Mutating a helical minibinder against a DUF1801 protein

The target was a DUF1801-containing protein from a mine drainage metagenome: MAPRKSDGAPPKAAPDLEQVAEAMRETIRAVGPELRVEQKWGTPWYIGQDLVVAVGAFGHHVGVEFWRGTSLRDPSHLLEGTGKNLRHVKLRTVADATNPEMRALVREAIRLDLVEEKRVR

The starting binder had 71 residues: PSEDDIYELIEEIDEIIEKYGIEELKEELDDLIEHLKDMGMDLEEQYKVLQEFKKEVKKEAKKAAKARASQ

Here is the predicted structure of the unmutated complex.
Amino acid sequence: MAPRKSDGAPPKAAPDLEQVAEAMRETIRAVGPELRVEQKWGTPWYIGQDLVVAVGAFGHHVGVEFWRGTSLRDPSHLLEGTGKNLRHVKLRTVADATNPEMRALVREAIRLDLVEEKRVR
Amino acid sequence: PSEDDIYELIEEIDEIIEKYGIEELKEELDDLIEHLKDMGMDLEEQYKVLQEFKKEVKKEAKKAAKARASQ
Repeated sequence: MAPRKSDGAPPKAAPDLEQVAEAMRETIRAVGPELRVEQKWGTPWYIGQDLVVAVGAFGHHVGVEFWRGTSLRDPSHLLEGTGKNLRHVKLRTVADATNPEMRALVREAIRLDLVEEKRVR
Repeated sequence: PSEDDIYELIEEIDEIIEKYGIEELKEELDDLIEHLKDMGMDLEEQYKVLQEFKKEVKKEAKKAAKARASQ
């Protein structure tokens, strides 16, 4: 017996990734209103003295990319990645973007940008 | 774009970095490559990001060449 189309349908609503991304951008703007935004490598990057954080939508999640990711304190183990500096967090809901832990990561990233030497350019 | 296309583009970028002595961008390239893998981007998305990075590398190469000419 073949399943009916309605039985095999995906969940009615995957998270609206643009809503998640915009919620994350609002979080970043609230924490760091002085940051500038430039397109870098196809993604908007928030920039202080140097690159700080970027937000992009990829397939099934929003990626929040931290320029100084390996230097961030991350007690909840939100950060992923294997590079020397970049780390990211994968978000799937608006609640993920407004999580106090996410705000704390952004605040710390801004703090590091102010006190660390510029790495590039 | 194929996986070979990705590798060839990375090699092109690396050659420019070496030729013009802009080694600070080598660390950025290495981080970017790992990031593209970690984010699960498809090959087309990866290729577009690397093409944008190549544009930045070429821009820095022109600055480096100009600075040397001014010495």

The site was a patch of target strands carrying T43, W45, F58, E65 and H88, bordered by loops bearing W41, W67, the G81 to L86 stretch, R119 and R121. The binder lay against it mainly through helix 2, with helix 3 reaching the target's K40 and W41. All structures and effects on binding here were computed, not measured. Each trial mutated the baseline, meaning the best design up to that point.

Trial 1 made E28D, and the binder was now predicted to bind far more readily. E28 had rested against the target's W41 and W67 and paired with R121. The shorter aspartate paired with R119 instead, and the binder shifted so that its D31 and H35 both reached target W41. That reseating may have mattered more than the new salt bridge itself. E28D was carried forward.

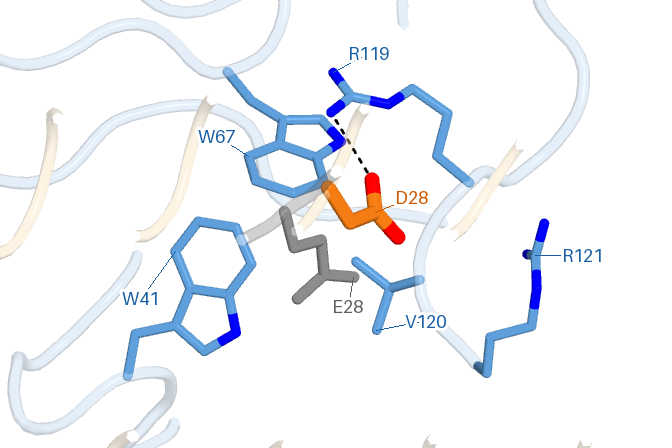
E28D beside target W41, W67, R119 and R121, with the old side chain gray, the new one orange and target residues blue. Throughout, dashed lines are the polar contacts of just the one model drawn; the text follows the consensus of the predictions, so the two can differ.

Trial 2 introduced D38L and M41S, giving no real shift in predicted binding. Leucine removed a negative charge from beside target E65 but gave up a hydrogen bond to H88, while serine lost methionine's contact with target G42. Gains and losses may have cancelled, and the baseline stayed.

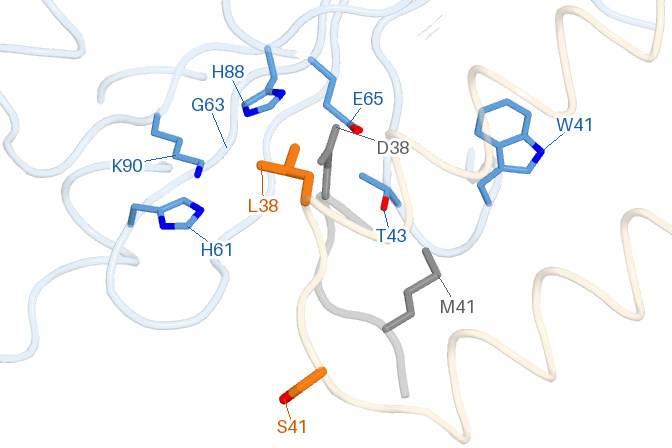
D38L and M41S, with target W41, T43, E65 and H88.

In trial 3, H35Y was set against the baseline, and its modelled binding was inferior. The histidine had hydrogen-bonded to the target's T43, E65 and W41 backbone while touching W45. Tyrosine kept only a contact with E65, and the binder moved. Its longer ring probably could not place a polar group where those partners needed one.

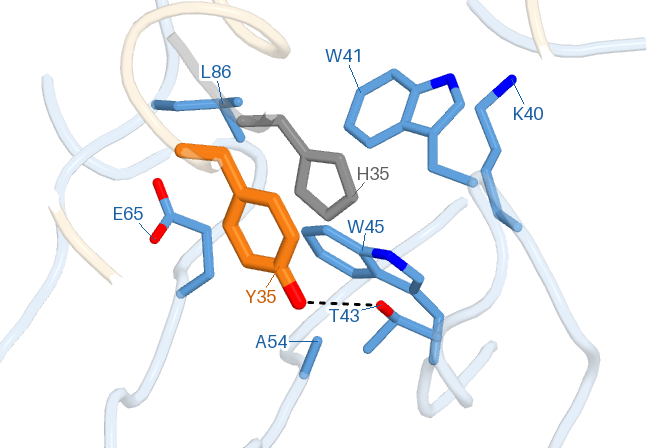
H35Y among target W41, T43, W45 and E65.

The H35D and M41F variant of trial 4 was expected to bind worse. In a shifted pose, D35 hydrogen-bonded to target H88 but sat near the like-charged E65, and F41 leaned on target F58. Trading histidine's network for charge repulsion was a plausible cause, although the two mutations were not separated.

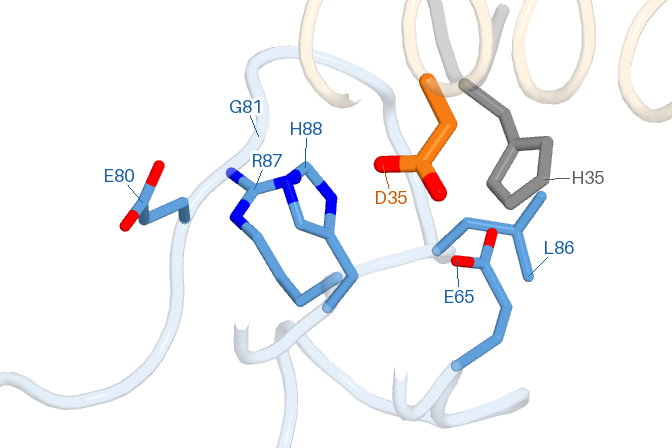
H35D near target E65, L86 and H88, with the old binder laid onto the new pose.

Trial 5 made E56D and E60D, and the binder now bound far less readily in the prediction. Both helix 3 glutamates had touched target R121, E56 only marginally. Afterwards D56 bonded to the target's W41 backbone, D60 had no lasting partner, and the repositioned binder lost the salt bridge from its D31 to target R119. The charges were unchanged, so reach or aspartate's poorer fit in a helix may have been responsible.

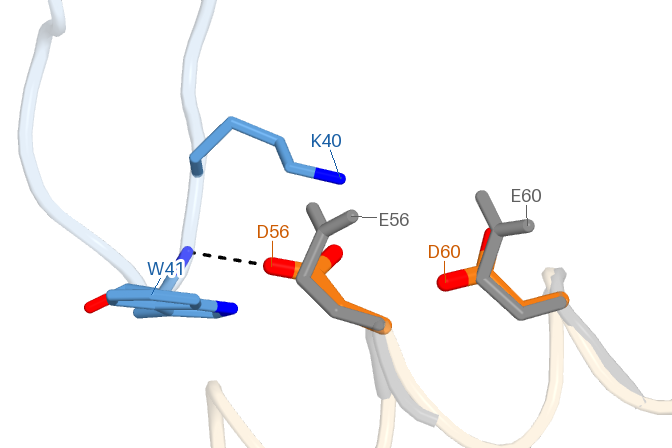
E56D and E60D with target K40 and W41, the old binder superimposed on the new pose.

Introducing E24D and E27W in trial 6 left computed binding about where it was. D24 lost the salt bridge that E24 had made to target R121, while tryptophan lay against target K84 as glutamate had. Neither glutamate looked essential, and neither mutation was kept.

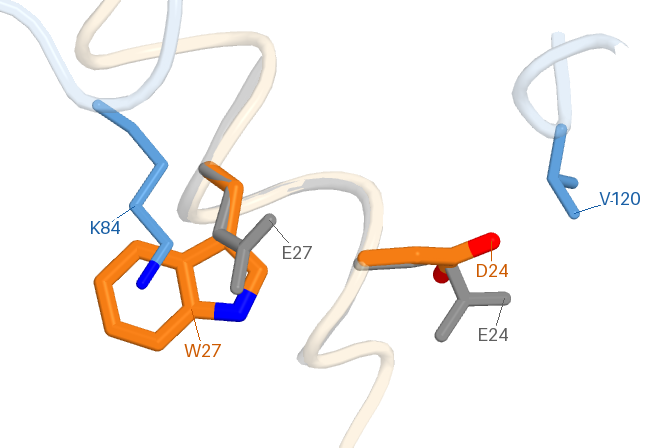
E24D and E27W with target K84 and V120, the old binder overlaid on the new pose.

Compared with the baseline, M39E in trial 7 was far inferior in predicted binding. Methionine had nestled against the target's T43 and F58. The variant could not be placed reliably, so it offered no contacts to interpret, but a carboxylate would presumably be costly to bury on that partly hydrophobic surface near target E65.

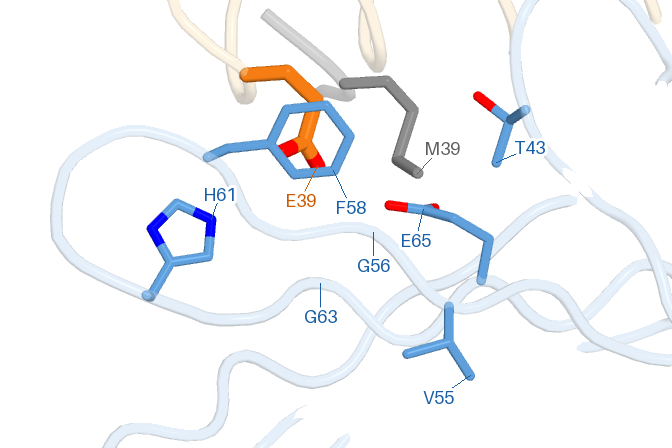
M39E with target T43, V55, F58 and E65.

Trial 8's H35W variant was predicted to bind far worse. Tryptophan still hydrogen-bonded to target E65, but it lay against F58 and H88 in an altered pose, without the bonds to T43 and the W41 backbone. As with tyrosine, a bigger ring seemed unable to occupy histidine's niche.

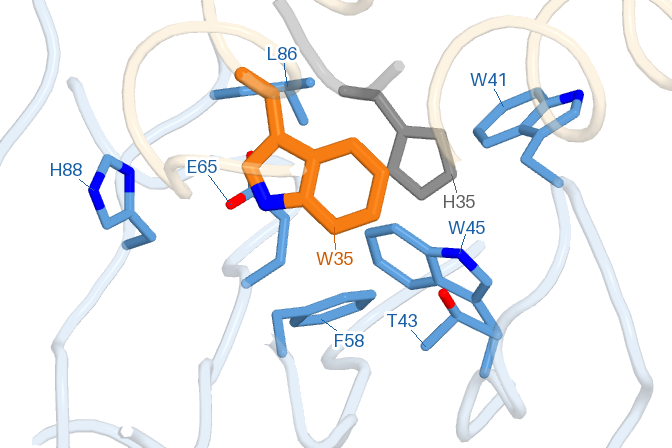
H35W amid target W41, T43, F58, E65 and H88.

Trial 9 made D28Y, and the modelled binder engaged the target far less readily. Tyrosine settled against the target's W41 and W67 at the expense of the salt bridge to R119, and the binder's D31 and H35 stopped packing against W41. Aromatic contact apparently could not substitute for an acid in this positively charged corner.

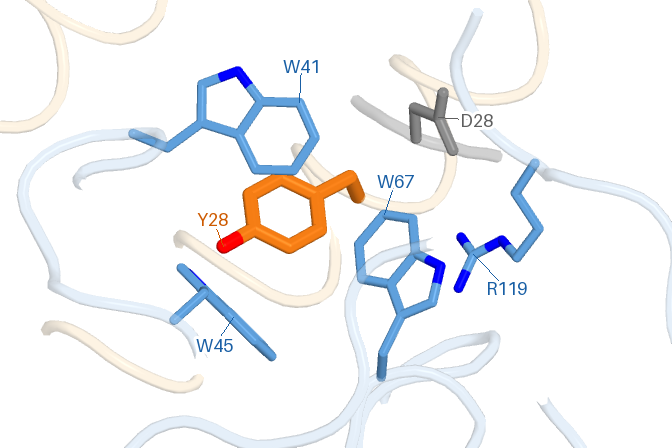
D28Y with target W41, W45, W67 and R119.

Trial 10 introduced D31W and F53M, and the result was a steep decline in predicted binding. D31 had hydrogen-bonded to the target backbone at K84, N85 and L86 and paired with R119, whereas F53 had only grazed target W41. No dependable pose emerged for the variant. D31W was the likelier culprit, since an indole cannot gather backbone NH groups as a carboxylate does, but it was not tested alone.

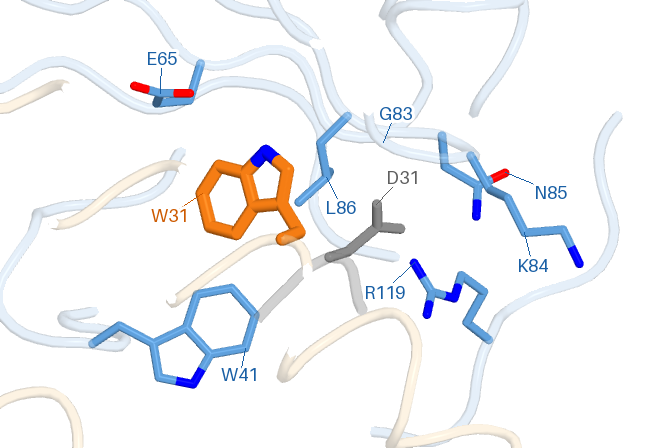
D31W with target K84, N85, L86 and R119.

In trial 11, E34Q was weighed against the baseline, and its computed binding was far inferior. Glutamine kept the hydrogen bond to target T82 and added contact with G83, so the local contacts did not explain the drop. The binder did move, however, parting its D31 from target R119 and its L32 from target W41.

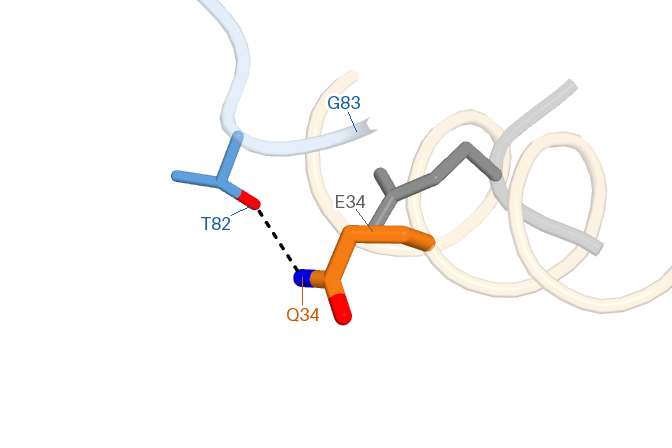
E34Q next to target T82 and G83.

The L25K and M41V variant of trial 12 was expected to bind worse. L25 had touched target R121 and M41 had touched target G42, but neither replacement held a contact. The pose changed, and the binder's D31 lost its salt bridge to target R119. A lysine near the target's arginines may have been unwelcome, though valine could have contributed.

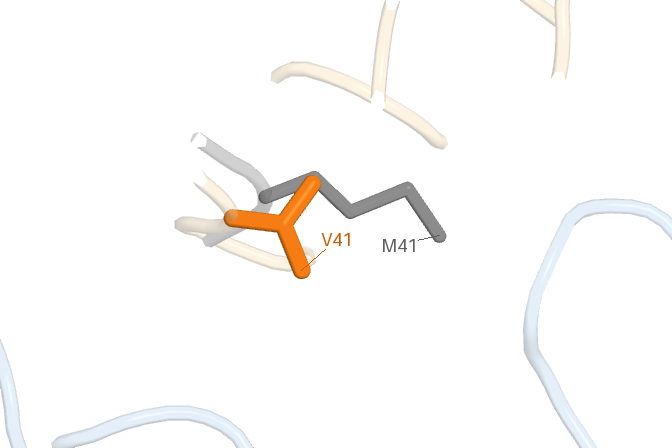
M41V with the old binder laid onto the new pose and no target residue close enough to draw.

Trial 13 made M39F, and the binder was predicted to bind much as before. Phenylalanine kept the contact with target T43 and exchanged F58 for A54, V55, G56 and E65. The spot seemed to accept a larger hydrophobic group without rewarding it, and methionine stayed.

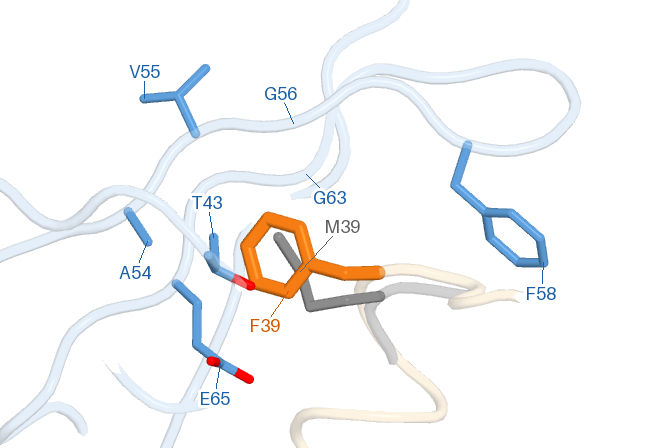
M39F with target T43, A54, V55, G56, F58 and E65.

Introducing D38N in trial 14 brought an improvement in modelled binding. Aspartate had hydrogen-bonded to target H88 while sitting close to the negative E65, whereas asparagine bonded to both. Since the leucine variant had also removed the charge without a net gain, the amide's ability to donate a hydrogen bond probably counted too. D38N joined E28D in the baseline.

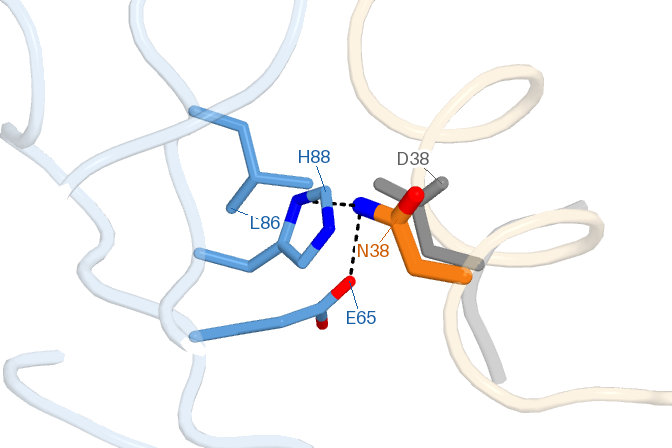
D38N beside target E65, L86 and H88.

Set against that baseline, H35S in trial 15 was far inferior in predicted binding. Serine retained a hydrogen bond to target E65 but reached neither T43 nor W41. With smaller and larger replacements both faring badly, histidine's advantage appeared to lie in bridging all three partners at once.

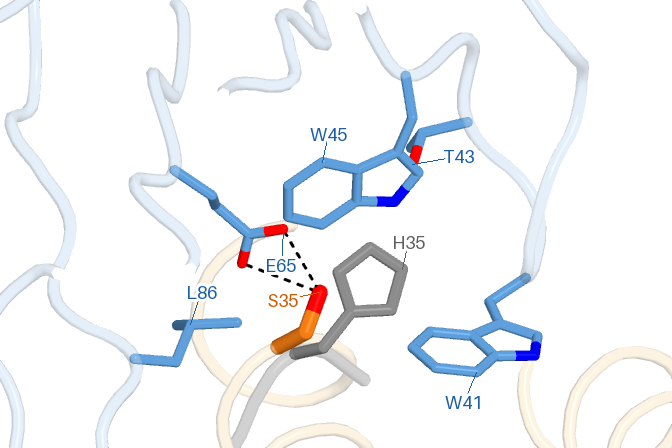
H35S among target W41, T43, W45 and E65.

Trial 16's L36M and Q51M variant was computed to bind better. Neither position held a consistent target contact before or after. Elsewhere, binder E34 gained a hydrogen bond to the target's G83 backbone, binder H35 touched target W45, and binder E52 paired with target K40, while some packing on target W41 was lost. Altered packing within the binder was one possible explanation, but the credit could not be assigned to either mutation. Both were carried forward.

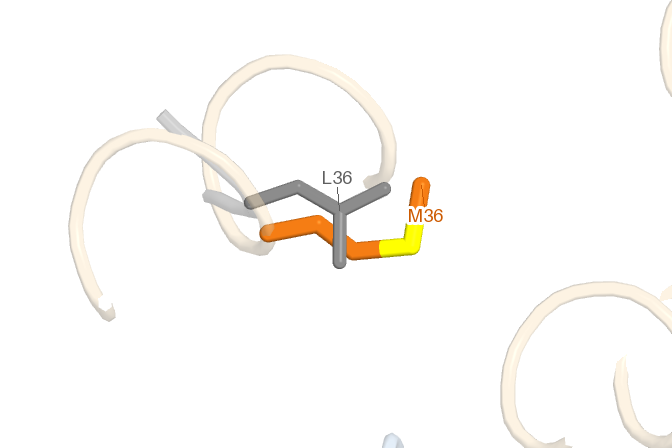
L36M, with no target residue near enough to draw.

Trial 17 made the reversion D28E, and the binder was expected to bind about as readily as before. Aspartate's salt bridges to target R119 and R121 gave way to one with K40, plus contact with W41. The large advantage in trial 1 therefore seemed to depend on the rest of the design, with either acid now finding a suitable partner. D28 stayed.

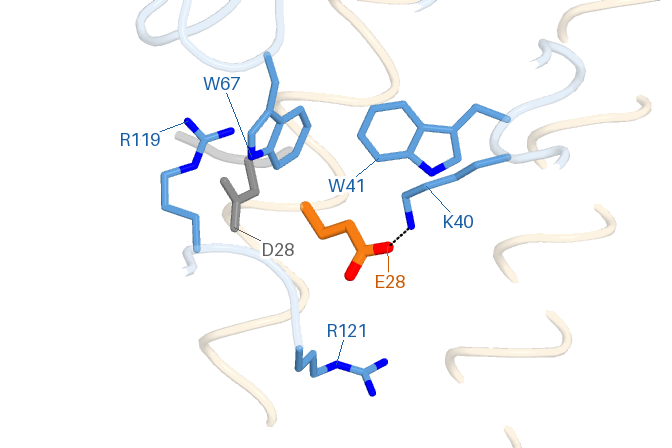
D28E with target K40, W41, R119 and R121.

Trial 18 introduced the reversion N38D, and predicted binding declined. Aspartate hydrogen-bonded to target H88, but it replaced asparagine's bond to target E65 with a close approach of two negative charges. That supported the reading of trial 14, and N38 stayed.

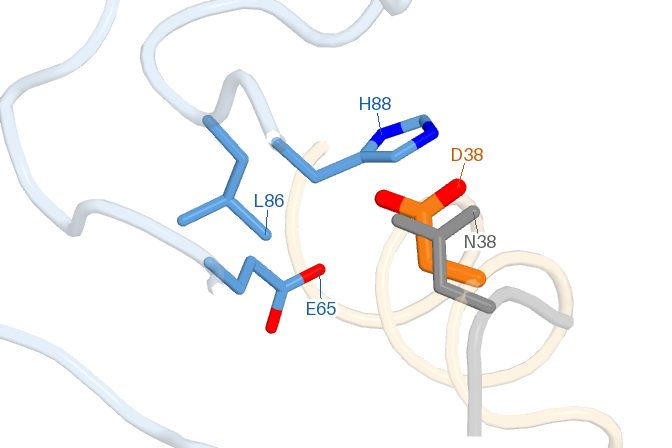
N38D beside target E65, L86 and H88.

The best design overall came from trial 16 and carried E28D, L36M, D38N and Q51M. Its interface was confidently modelled, and it was predicted to bind far better than the start.

Its sequence was: PSEDDIYELIEEIDEIIEKYGIEELKEDLDDLIEHMKNMGMDLEEQYKVLMEFKKEVKKEAKKAAKARASQ

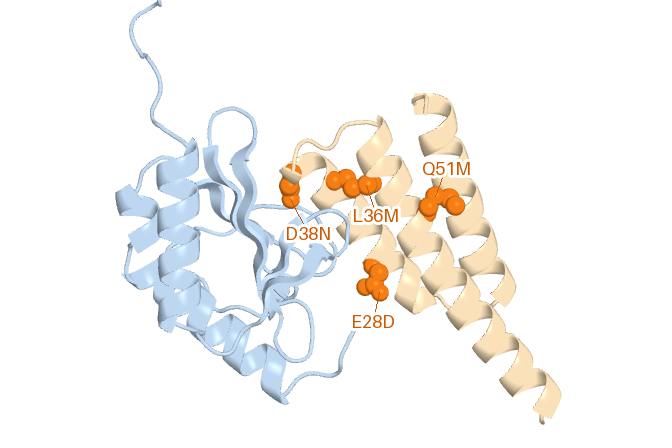
The final complex, with the target pale blue, the binder pale orange and side chains that differ from the start as orange spheres.

For this target, the predictions favored a closely fitted, mostly polar face on binder helix 2. That meant histidine at 35 to bridge the target's T43, E65 and W41 backbone, and asparagine at 38 to donate a hydrogen bond to E65. They also favored an acid at 28 for the target's basic residues, glutamate at 34 by target T82 and, on less direct evidence, aspartate at 31 for the target's K84 to L86 backbone and R119. Binder position 39 suited a hydrophobic side chain, either methionine or phenylalanine, and the methionines at 36 and 51 helped when introduced together. The changes to avoid were acids at 35, 38 or 39 near target E65, larger or smaller substitutes for H35, bulky aromatics at 28 and probably 31, neutralizing E34, and shortening the binder's E56 and E60 together.